Researcher: The binder covers a patch of loops and a short helical stretch on a radical SAM core domain-containing protein from Pseudomonadota.

The target sequence is: MSNLQLQVGGLTPMTTIDFPGELAAVIFCQGCPWFCRYCHNGHLLSRSGDDLIEWASVIDFLEQRQGLLDAVVFSGGEPTLQRNLKAAIQQVRAMGFKIGLHSAGAYPERLAELLPLLDWVGLDIKAMPGDYDTLTGVSGSGEKAWKSLQLLVSSGVAYEIRTTVHPELLTPAVLKQLDSRLQETGVVNHQLQKCNTGHCLDATLTA

The starting 76-residue minibinder is: GEEERKERRRIYIRQVINVLQRLLANVDSGEGIPAPLGEKILYIPQMDFKNEEDKESFRRVANAKIARLQEELKGL

Folding the sequences together gives this model.
Amino acid sequence: MSNLQLQVGGLTPMTTIDFPGELAAVIFCQGCPWFCRYCHNGHLLSRSGDDLIEWASVIDFLEQRQGLLDAVVFSGGEPTLQRNLKAAIQQVRAMGFKIGLHSAGAYPERLAELLPLLDWVGLDIKAMPGDYDTLTGVSGSGEKAWKSLQLLVSSGVAYEIRTTVHPELLTPAVLKQLDSRLQETGVVNHQLQKCNTGHCLDATLTA
Amino acid sequence: GEEERKERRRIYIRQVINVLQRLLANVDSGEGIPAPLGEKILYIPQMDFKNEEDKESFRRVANAKIARLQEELKGL
Repeated sequence: MSNLQLQVGGLTPMTTIDFPGELAAVIFCQGCPWFCRYCHNGHLLSRSGDDLIEWASVIDFLEQRQGLLDAVVFSGGEPTLQRNLKAAIQQVRAMGFKIGLHSAGAYPERLAELLPLLDWVGLDIKAMPGDYDTLTGVSGSGEKAWKSLQLLVSSGVAYEIRTTVHPELLTPAVLKQLDSRLQETGVVNHQLQKCNTGHCLDATLTA
Repeated sequence: GEEERKERRRIYIRQVINVLQRLLANVDSGEGIPAPLGEKILYIPQMDFKNEEDKESFRRVANAKIARLQEELKGL
């Protein structure tokens, strides 16, 4: 019997926008290696939290909705931070759910290991590679994210590339440059998301 | 046997369709379907739609799922 301890900081019971075209639940994994100025889930940055949801409770929730819900999305801070993620995915997949992943691409090698188990990936690409360090507070983060992008695009797994737009950080000119670079990489599904500055980690950002 | 398995599948499909139809009727209110006391069923807590686009997404996905289930039911 698995004693899986995936640290879950939140659960969305049902959504259709987090895995396009599917009735899905979203599991918000605790922990993130980056400190992005745009982060809307600041309570998930720590590797531990105060109000974690027991993994057994998540499994019980999903068991009661087999056949109704089509998919489960692992999201949160950064799901690939947790070494138990692969085992959690395997367990939920064995229950018959399609598997989605929301990720910032911080761990390209871990992402590559997961790709055979995934039905869909929403990958955040926040900026041009050279602009990441300032945005995330982590040196080398752009190289990691863009390597993850390359691995995803070449994998054949269905995906959506998502960029959160804050006018002060991603000007129209930079967005055009980013879009061109994504097209050169082979991206065919790039979505822009509006930044909600009321919940951003960096309180100096404005609407 | 086989016919018994098909009948259990038919019953389940009808239950899921019923749940989806009730949720569709509740899209504007966001009201879910409460679980009966002490029973394991396909209950859904309150639906929290963010905007009209989110509601339309749910309508589209739920209706497509109903249509697929109805087609499967015809084949059983």

How do they meet?

Modeller: Two binder helices, a strand and a loop lie across target Met14, Leu23 and Leu68, with polar contacts around them. Every structure and binding effect here is computed, not measured. Each trial mutates the template, meaning the best binder so far.

Researcher: What does Y12L do? In the first helix, Tyr12 hydrogen-bonds to the backbone of target Gln66 and touches Gly67.

Modeller: It ranks worse. The binder sits differently, with Leu12 against target Gln64, Arg65 and Leu68. Leucine's side chain cannot hydrogen-bond, which probably costs an anchor.

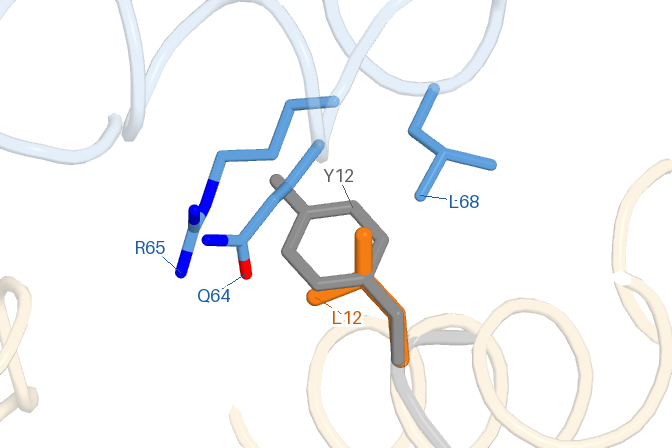
Y12L, old binder overlaid on the new pose, with the old side chain gray, the new orange, and target Gln64, Arg65 and Leu68 blue. Dashes in these pictures mark polar contacts in a single prediction; only those that persist from model to model count as bonds in the text.

Researcher: And L20E? Leu20, in the same helix, rests against target Leu68.

Modeller: That is far less likely to bind, by the model. No reliable pose emerges, plausibly because a charge is costly to bury beside leucine.

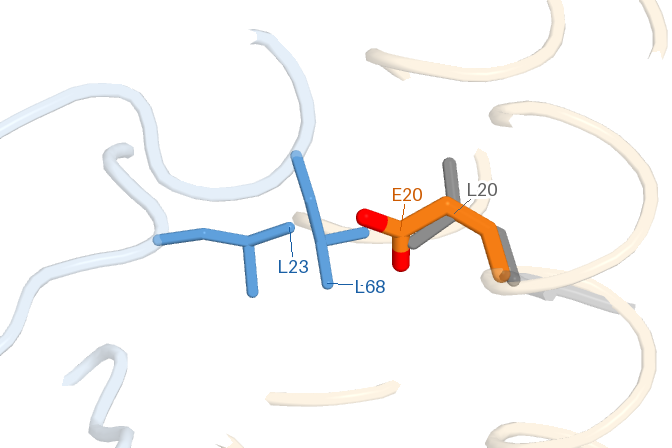
L20E overlaid on the earlier pose, with target Leu23 and Leu68.

Researcher: Binder Val19 also touches target Leu68. What about V19Q?

Modeller: The design ranks worse. Gln19 meets target Met14 instead, in a different pose, suggesting that a polar amide suits Leu68 poorly.

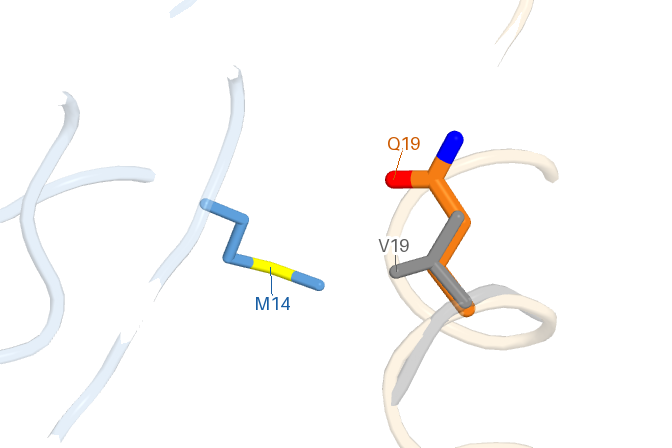
V19Q in the new pose, with target Met14.

Researcher: Y12R replaces the tyrosine bonded to the backbone of target Gln66. How does it fare?

Modeller: It ranks better and becomes the template. Arg12 bonds to the backbones of both target Gln64 and Gln66, and binder Val16 gains contact with target Gly67. Arginine's length and multiple hydrogen-bond donors probably let it bridge the carbonyls where the target helix ends.

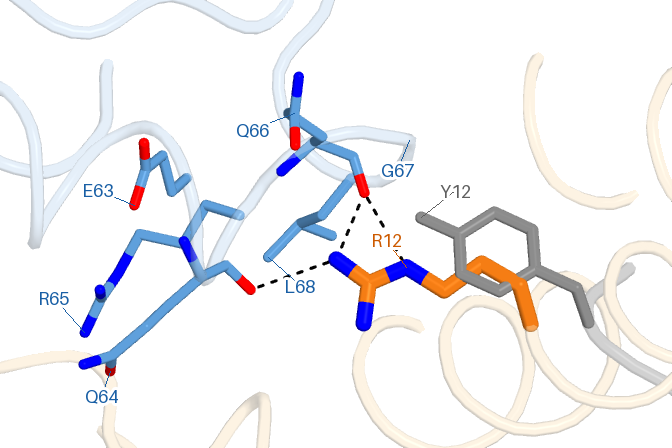
Y12R, with target Glu63 through Leu68.

Researcher: Take V16A+K40R+F58M. Val16 touches target Gly67 and Leu68, strand residue Lys40 grazes target Gln64, and second-helix Phe58 covers target Met14, Thr16 and Leu23.

Modeller: Together they rank worse. On the target, Ala16 keeps only Leu68, Met58 only Thr16, and Arg40 holds nothing steadily. The pose shifts and Arg12 loses its Gln64 bond. Reduced hydrophobic coverage may matter, though no mutation is isolated.

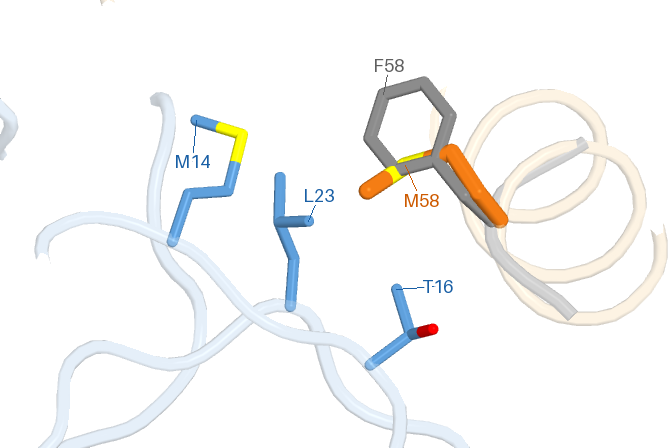
F58M, with target Met14, Thr16 and Leu23.

Researcher: What of V61Q? Val61, in the second helix, sits against target Thr16, Gly21 and Leu23.

Modeller: It ranks far worse. Gln61 keeps those neighbours, while binder Asp54 loses target Ile17. The contacts hardly explain so large a drop; burying a longer, polar side chain may be the cost.

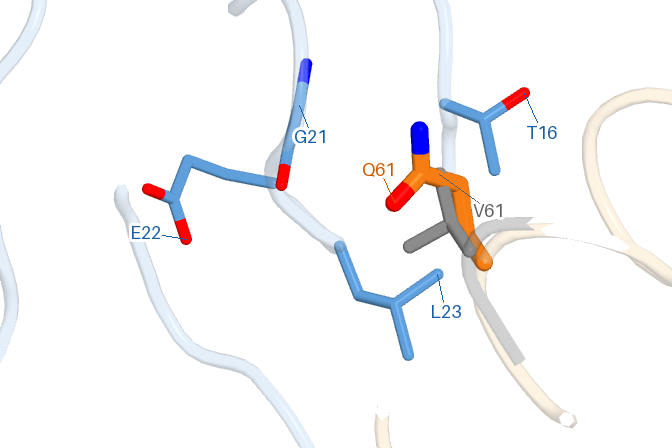
V61Q, with target Thr16, Gly21, Glu22 and Leu23.

Researcher: And I44M+F58Q+R68D? Strand residue Ile44 touches target Met14 and Leu68, Phe58 covers target Met14, Thr16 and Leu23, and binder Arg68 brushes target Asp70.

Modeller: By the model, this is less likely to bind. The pose shifts: Met44 meets target Pro13 and Met14, Gln58 hydrogen-bonds to target Thr16, and Asp68 has no stable partner. Binder Arg9 gains backbone bonds as Arg12 loses one. Lost packing on both target leucines may outweigh the gains.

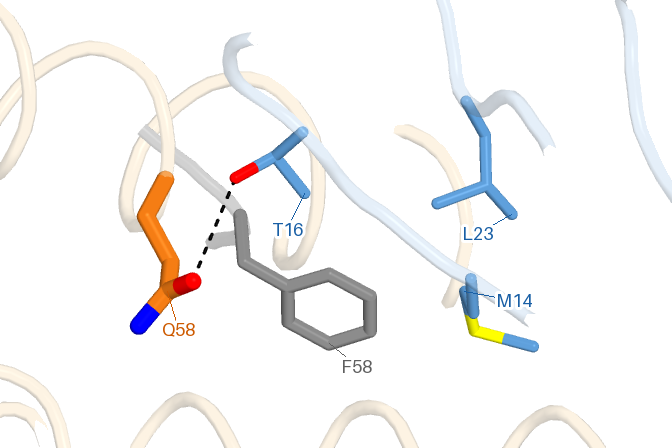
F58Q, with target Met14, Thr16 and Leu23.

Researcher: Consider K40L+P45A+K65R. Lys40 grazes target Gln64, and loop residue Pro45 touches target Pro13. Second-helix Lys65 bonds to the target's Gly67 backbone, lies against Leu68 and forms a salt bridge with Asp70.

Modeller: The combination ranks far worse. The binder cannot be placed with confidence, so contacts cannot show which mutation is responsible.

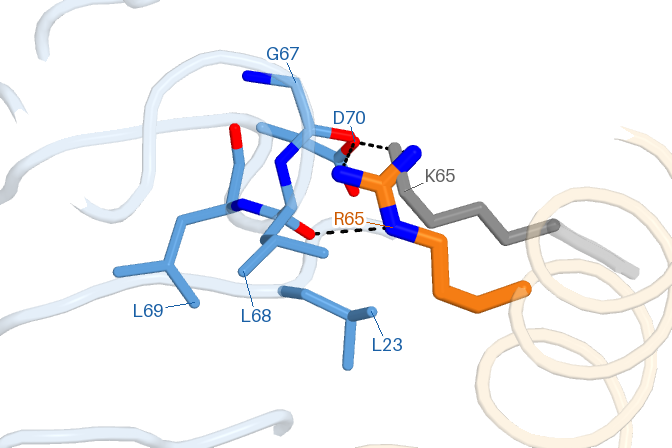
K65R, with target Leu23 and Gly67 through Asp70.

Researcher: What happens with R12N, where arginine bridges the backbones of target Gln64 and Gln66?

Modeller: It ranks far worse. In a shifted pose, Asn12 bonds only to target Gln64, and binder Val16 loses target Gly67. Asparagine is probably too short to bridge.

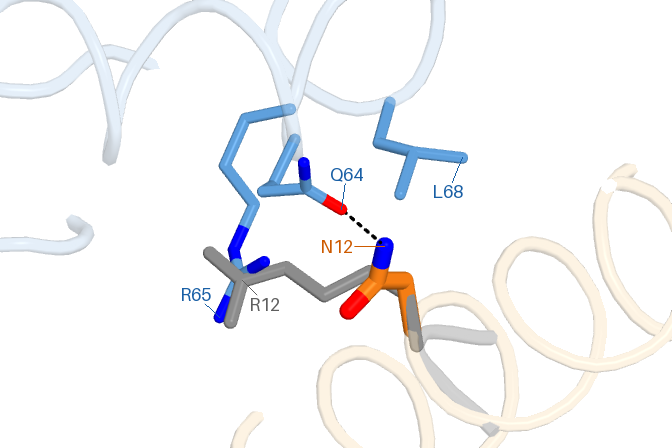
R12N in the new pose, with target Gln64, Arg65 and Leu68.

Researcher: How about V16Q+L23G+F58Q? Val16 touches target Gly67 and Leu68, the binder's own Leu23 touches target Met14, and Phe58 covers target Met14, Thr16 and Leu23.

Modeller: Binding is far less likely, by the model, and no dependable pose appears. Removing so much hydrophobic surface at once is the probable cause.

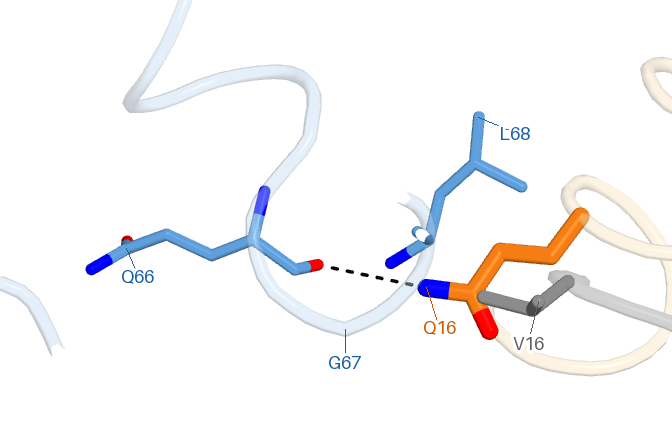
V16Q, with target Gln66, Gly67 and Leu68.

Researcher: And V16L+I44Y+K65Y? All three original residues touch target Leu68, and Lys65 also pairs with target Asp70.

Modeller: This ranks far worse, with no trustworthy placement. Larger side chains may crowd target Leu68, and tyrosine cannot supply the salt bridge.

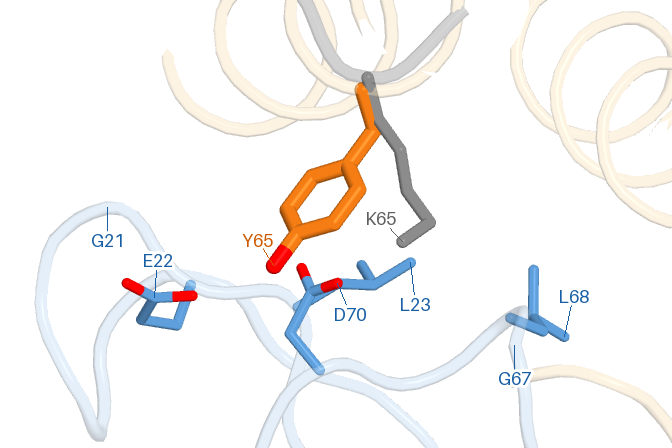
K65Y overlaid on the earlier pose, with target residues including Gly67, Leu68 and Asp70.

Researcher: What about L20M+M47P+D54E? Leu20 touches target Leu68, loop residue Met47 has no steady contact, and second-helix Asp54 touches target Ile17.

Modeller: It ranks far better, and all three mutations enter the template. Met20 reaches target Leu23, Pro47 meets target Met14, and Glu54 keeps target Ile17. Binder Leu37 gains target Arg65 and Leu68, although Phe58 loses Met14. Flexible methionine and a stiffer loop may improve the fit, but their contributions cannot be separated from glutamate's.

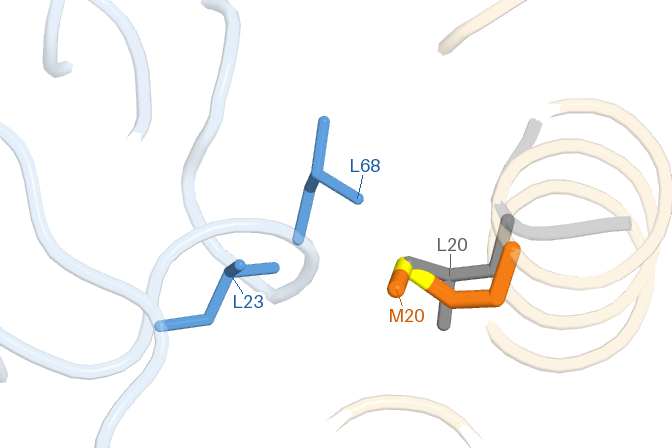
L20M, with target Leu23 and Leu68.

Researcher: E54K reverses the charge of the residue touching target Ile17. What follows?

Modeller: The variant ranks worse. Lys54 still touches Ile17, so contacts do not explain it; a negative charge may be preferred here.

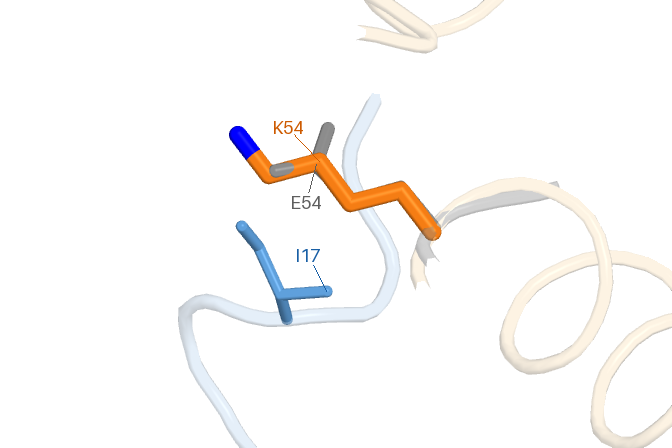
E54K, with target Ile17.

Researcher: Take E54L+S57R+R68N, all in the second helix. Glu54 touches target Ile17, Ser57 hydrogen-bonds to target Thr16, and Arg68 now forms a salt bridge with target Asp70.

Modeller: It is far less likely to bind, by the model. Leu54 only grazes Ile17, Arg57 lies against Thr16 and Ile17 without the hydrogen bond, and Asn68 has no lasting contact. Losing both polar links probably contributes.

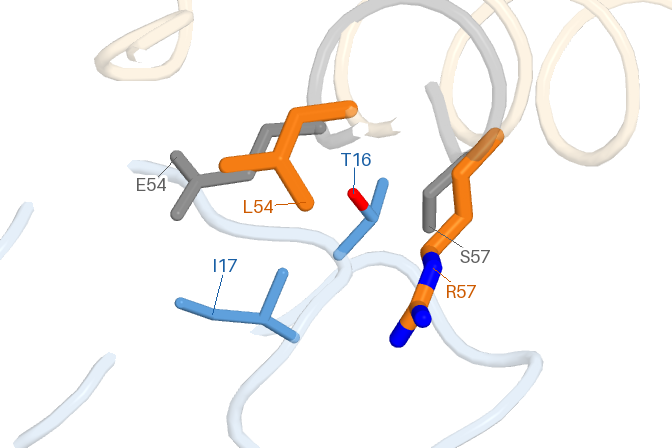
S57R and E54L, with target Thr16 and Ile17.

Researcher: And M20S+L42Y+F58V? Met20 touches target Leu23, strand residue Leu42 touches target Gln64, and Phe58 covers target Thr16 and Leu23.

Modeller: These rank far worse. Tyr42 keeps Gln64, but Ser20 loses steady contact and Val58 scarcely reaches its neighbours in the shifted pose. The smaller side chains probably leave target Leu23 poorly covered.

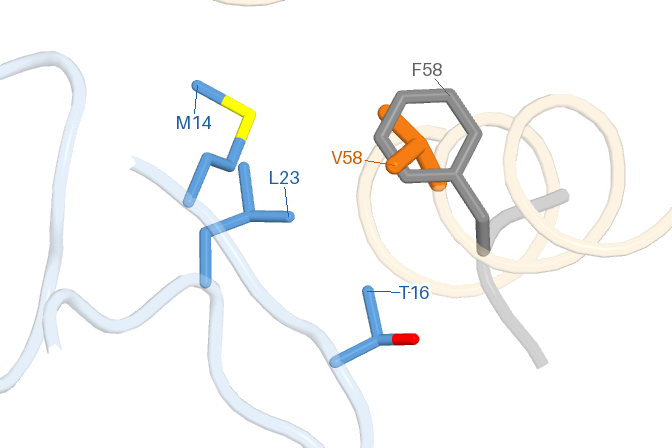
F58V, with target Met14, Thr16 and Leu23.

Researcher: What does R12T do, replacing the arginine bonded to the backbones of target Gln64 and Gln66?

Modeller: It ranks far worse. Thr12 rests on target Arg65 and Leu68 in a different pose. Its hydroxyl presumably lacks the reach for those backbone bonds.

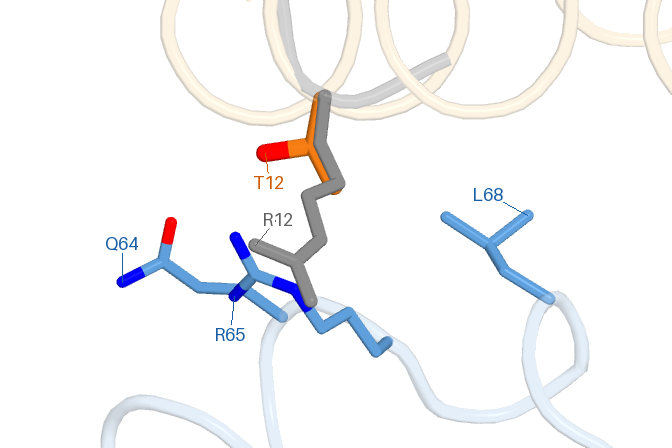
R12T in the new pose, with target Gln64, Arg65 and Leu68.

Researcher: Consider L42K+I44E+P45S. The original residues touch target Gln64, Leu68 and Pro13, respectively.

Modeller: By the model, binding is far less likely. The pose shifts, Lys42 has no steady partner, and Glu44 and Ser45 merely brush target Pro13 and Met14. Binder Leu37 also loses its contacts. Charges probably suit this hydrophobic strand face poorly.

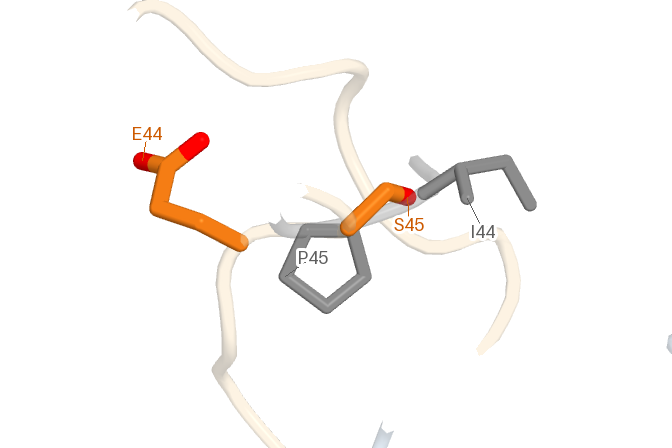
I44E and P45S, with the old binder overlaid on the new pose.

Researcher: And R12H+S57I+F58Q? Arg12 bridges the target backbone, Ser57 bonds to target Thr16, and Phe58 covers target Thr16 and Leu23.

Modeller: The trio ranks far worse. In a different pose, His12 bonds to target Gln64 and touches Leu68, while Ile57 and Gln58 make no stable contact. The second helix probably loses its hold around Thr16.

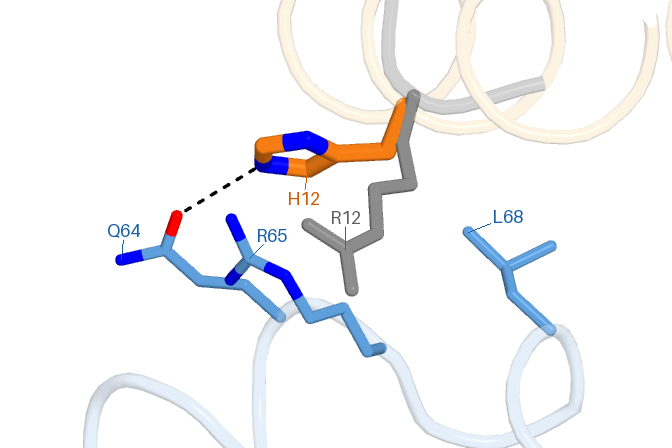
R12H in the new pose, with target Gln64, Arg65 and Leu68.

Researcher: Which design is best overall?

Modeller: The one carrying Y12R+L20M+M47P+D54E, which ranks far better than the start and has a confidently predicted interface.

Its sequence is: GEEERKERRRIRIRQVINVMQRLLANVDSGEGIPAPLGEKILYIPQPDFKNEEEKESFRRVANAKIARLQEELKGL

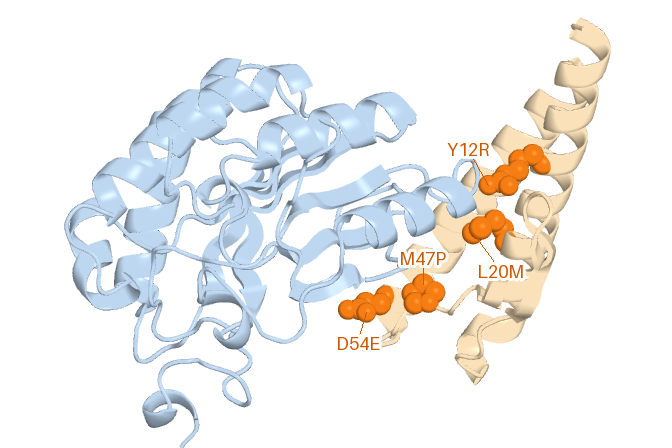
The final complex, target pale blue and binder pale orange, with side chains that differ from the start as orange spheres.

Researcher: What does this target want from a binder?

Modeller: The predictions favor a hydrophobic centre. Binder Val16, Val19, Leu37 and Ile44 surround target Leu68; Met20, Phe58 and Val61 cover target Leu23; and binder Leu23, Pro45 and Pro47 meet the target's Pro13–Met14 stretch.

Around that centre, they favor a long hydrogen-bond donor, Arg12, for the backbones of target Gln64 and Gln66, a small hydroxyl, Ser57, for target Thr16, and positive Lys65 and Arg68 for target Asp70. Support for many of these comes only from contacts and combined mutations. Single mutations show most clearly what to avoid in the binder: short side chains at 12, glutamine at 19 or 61, glutamate at 20, and lysine at 54.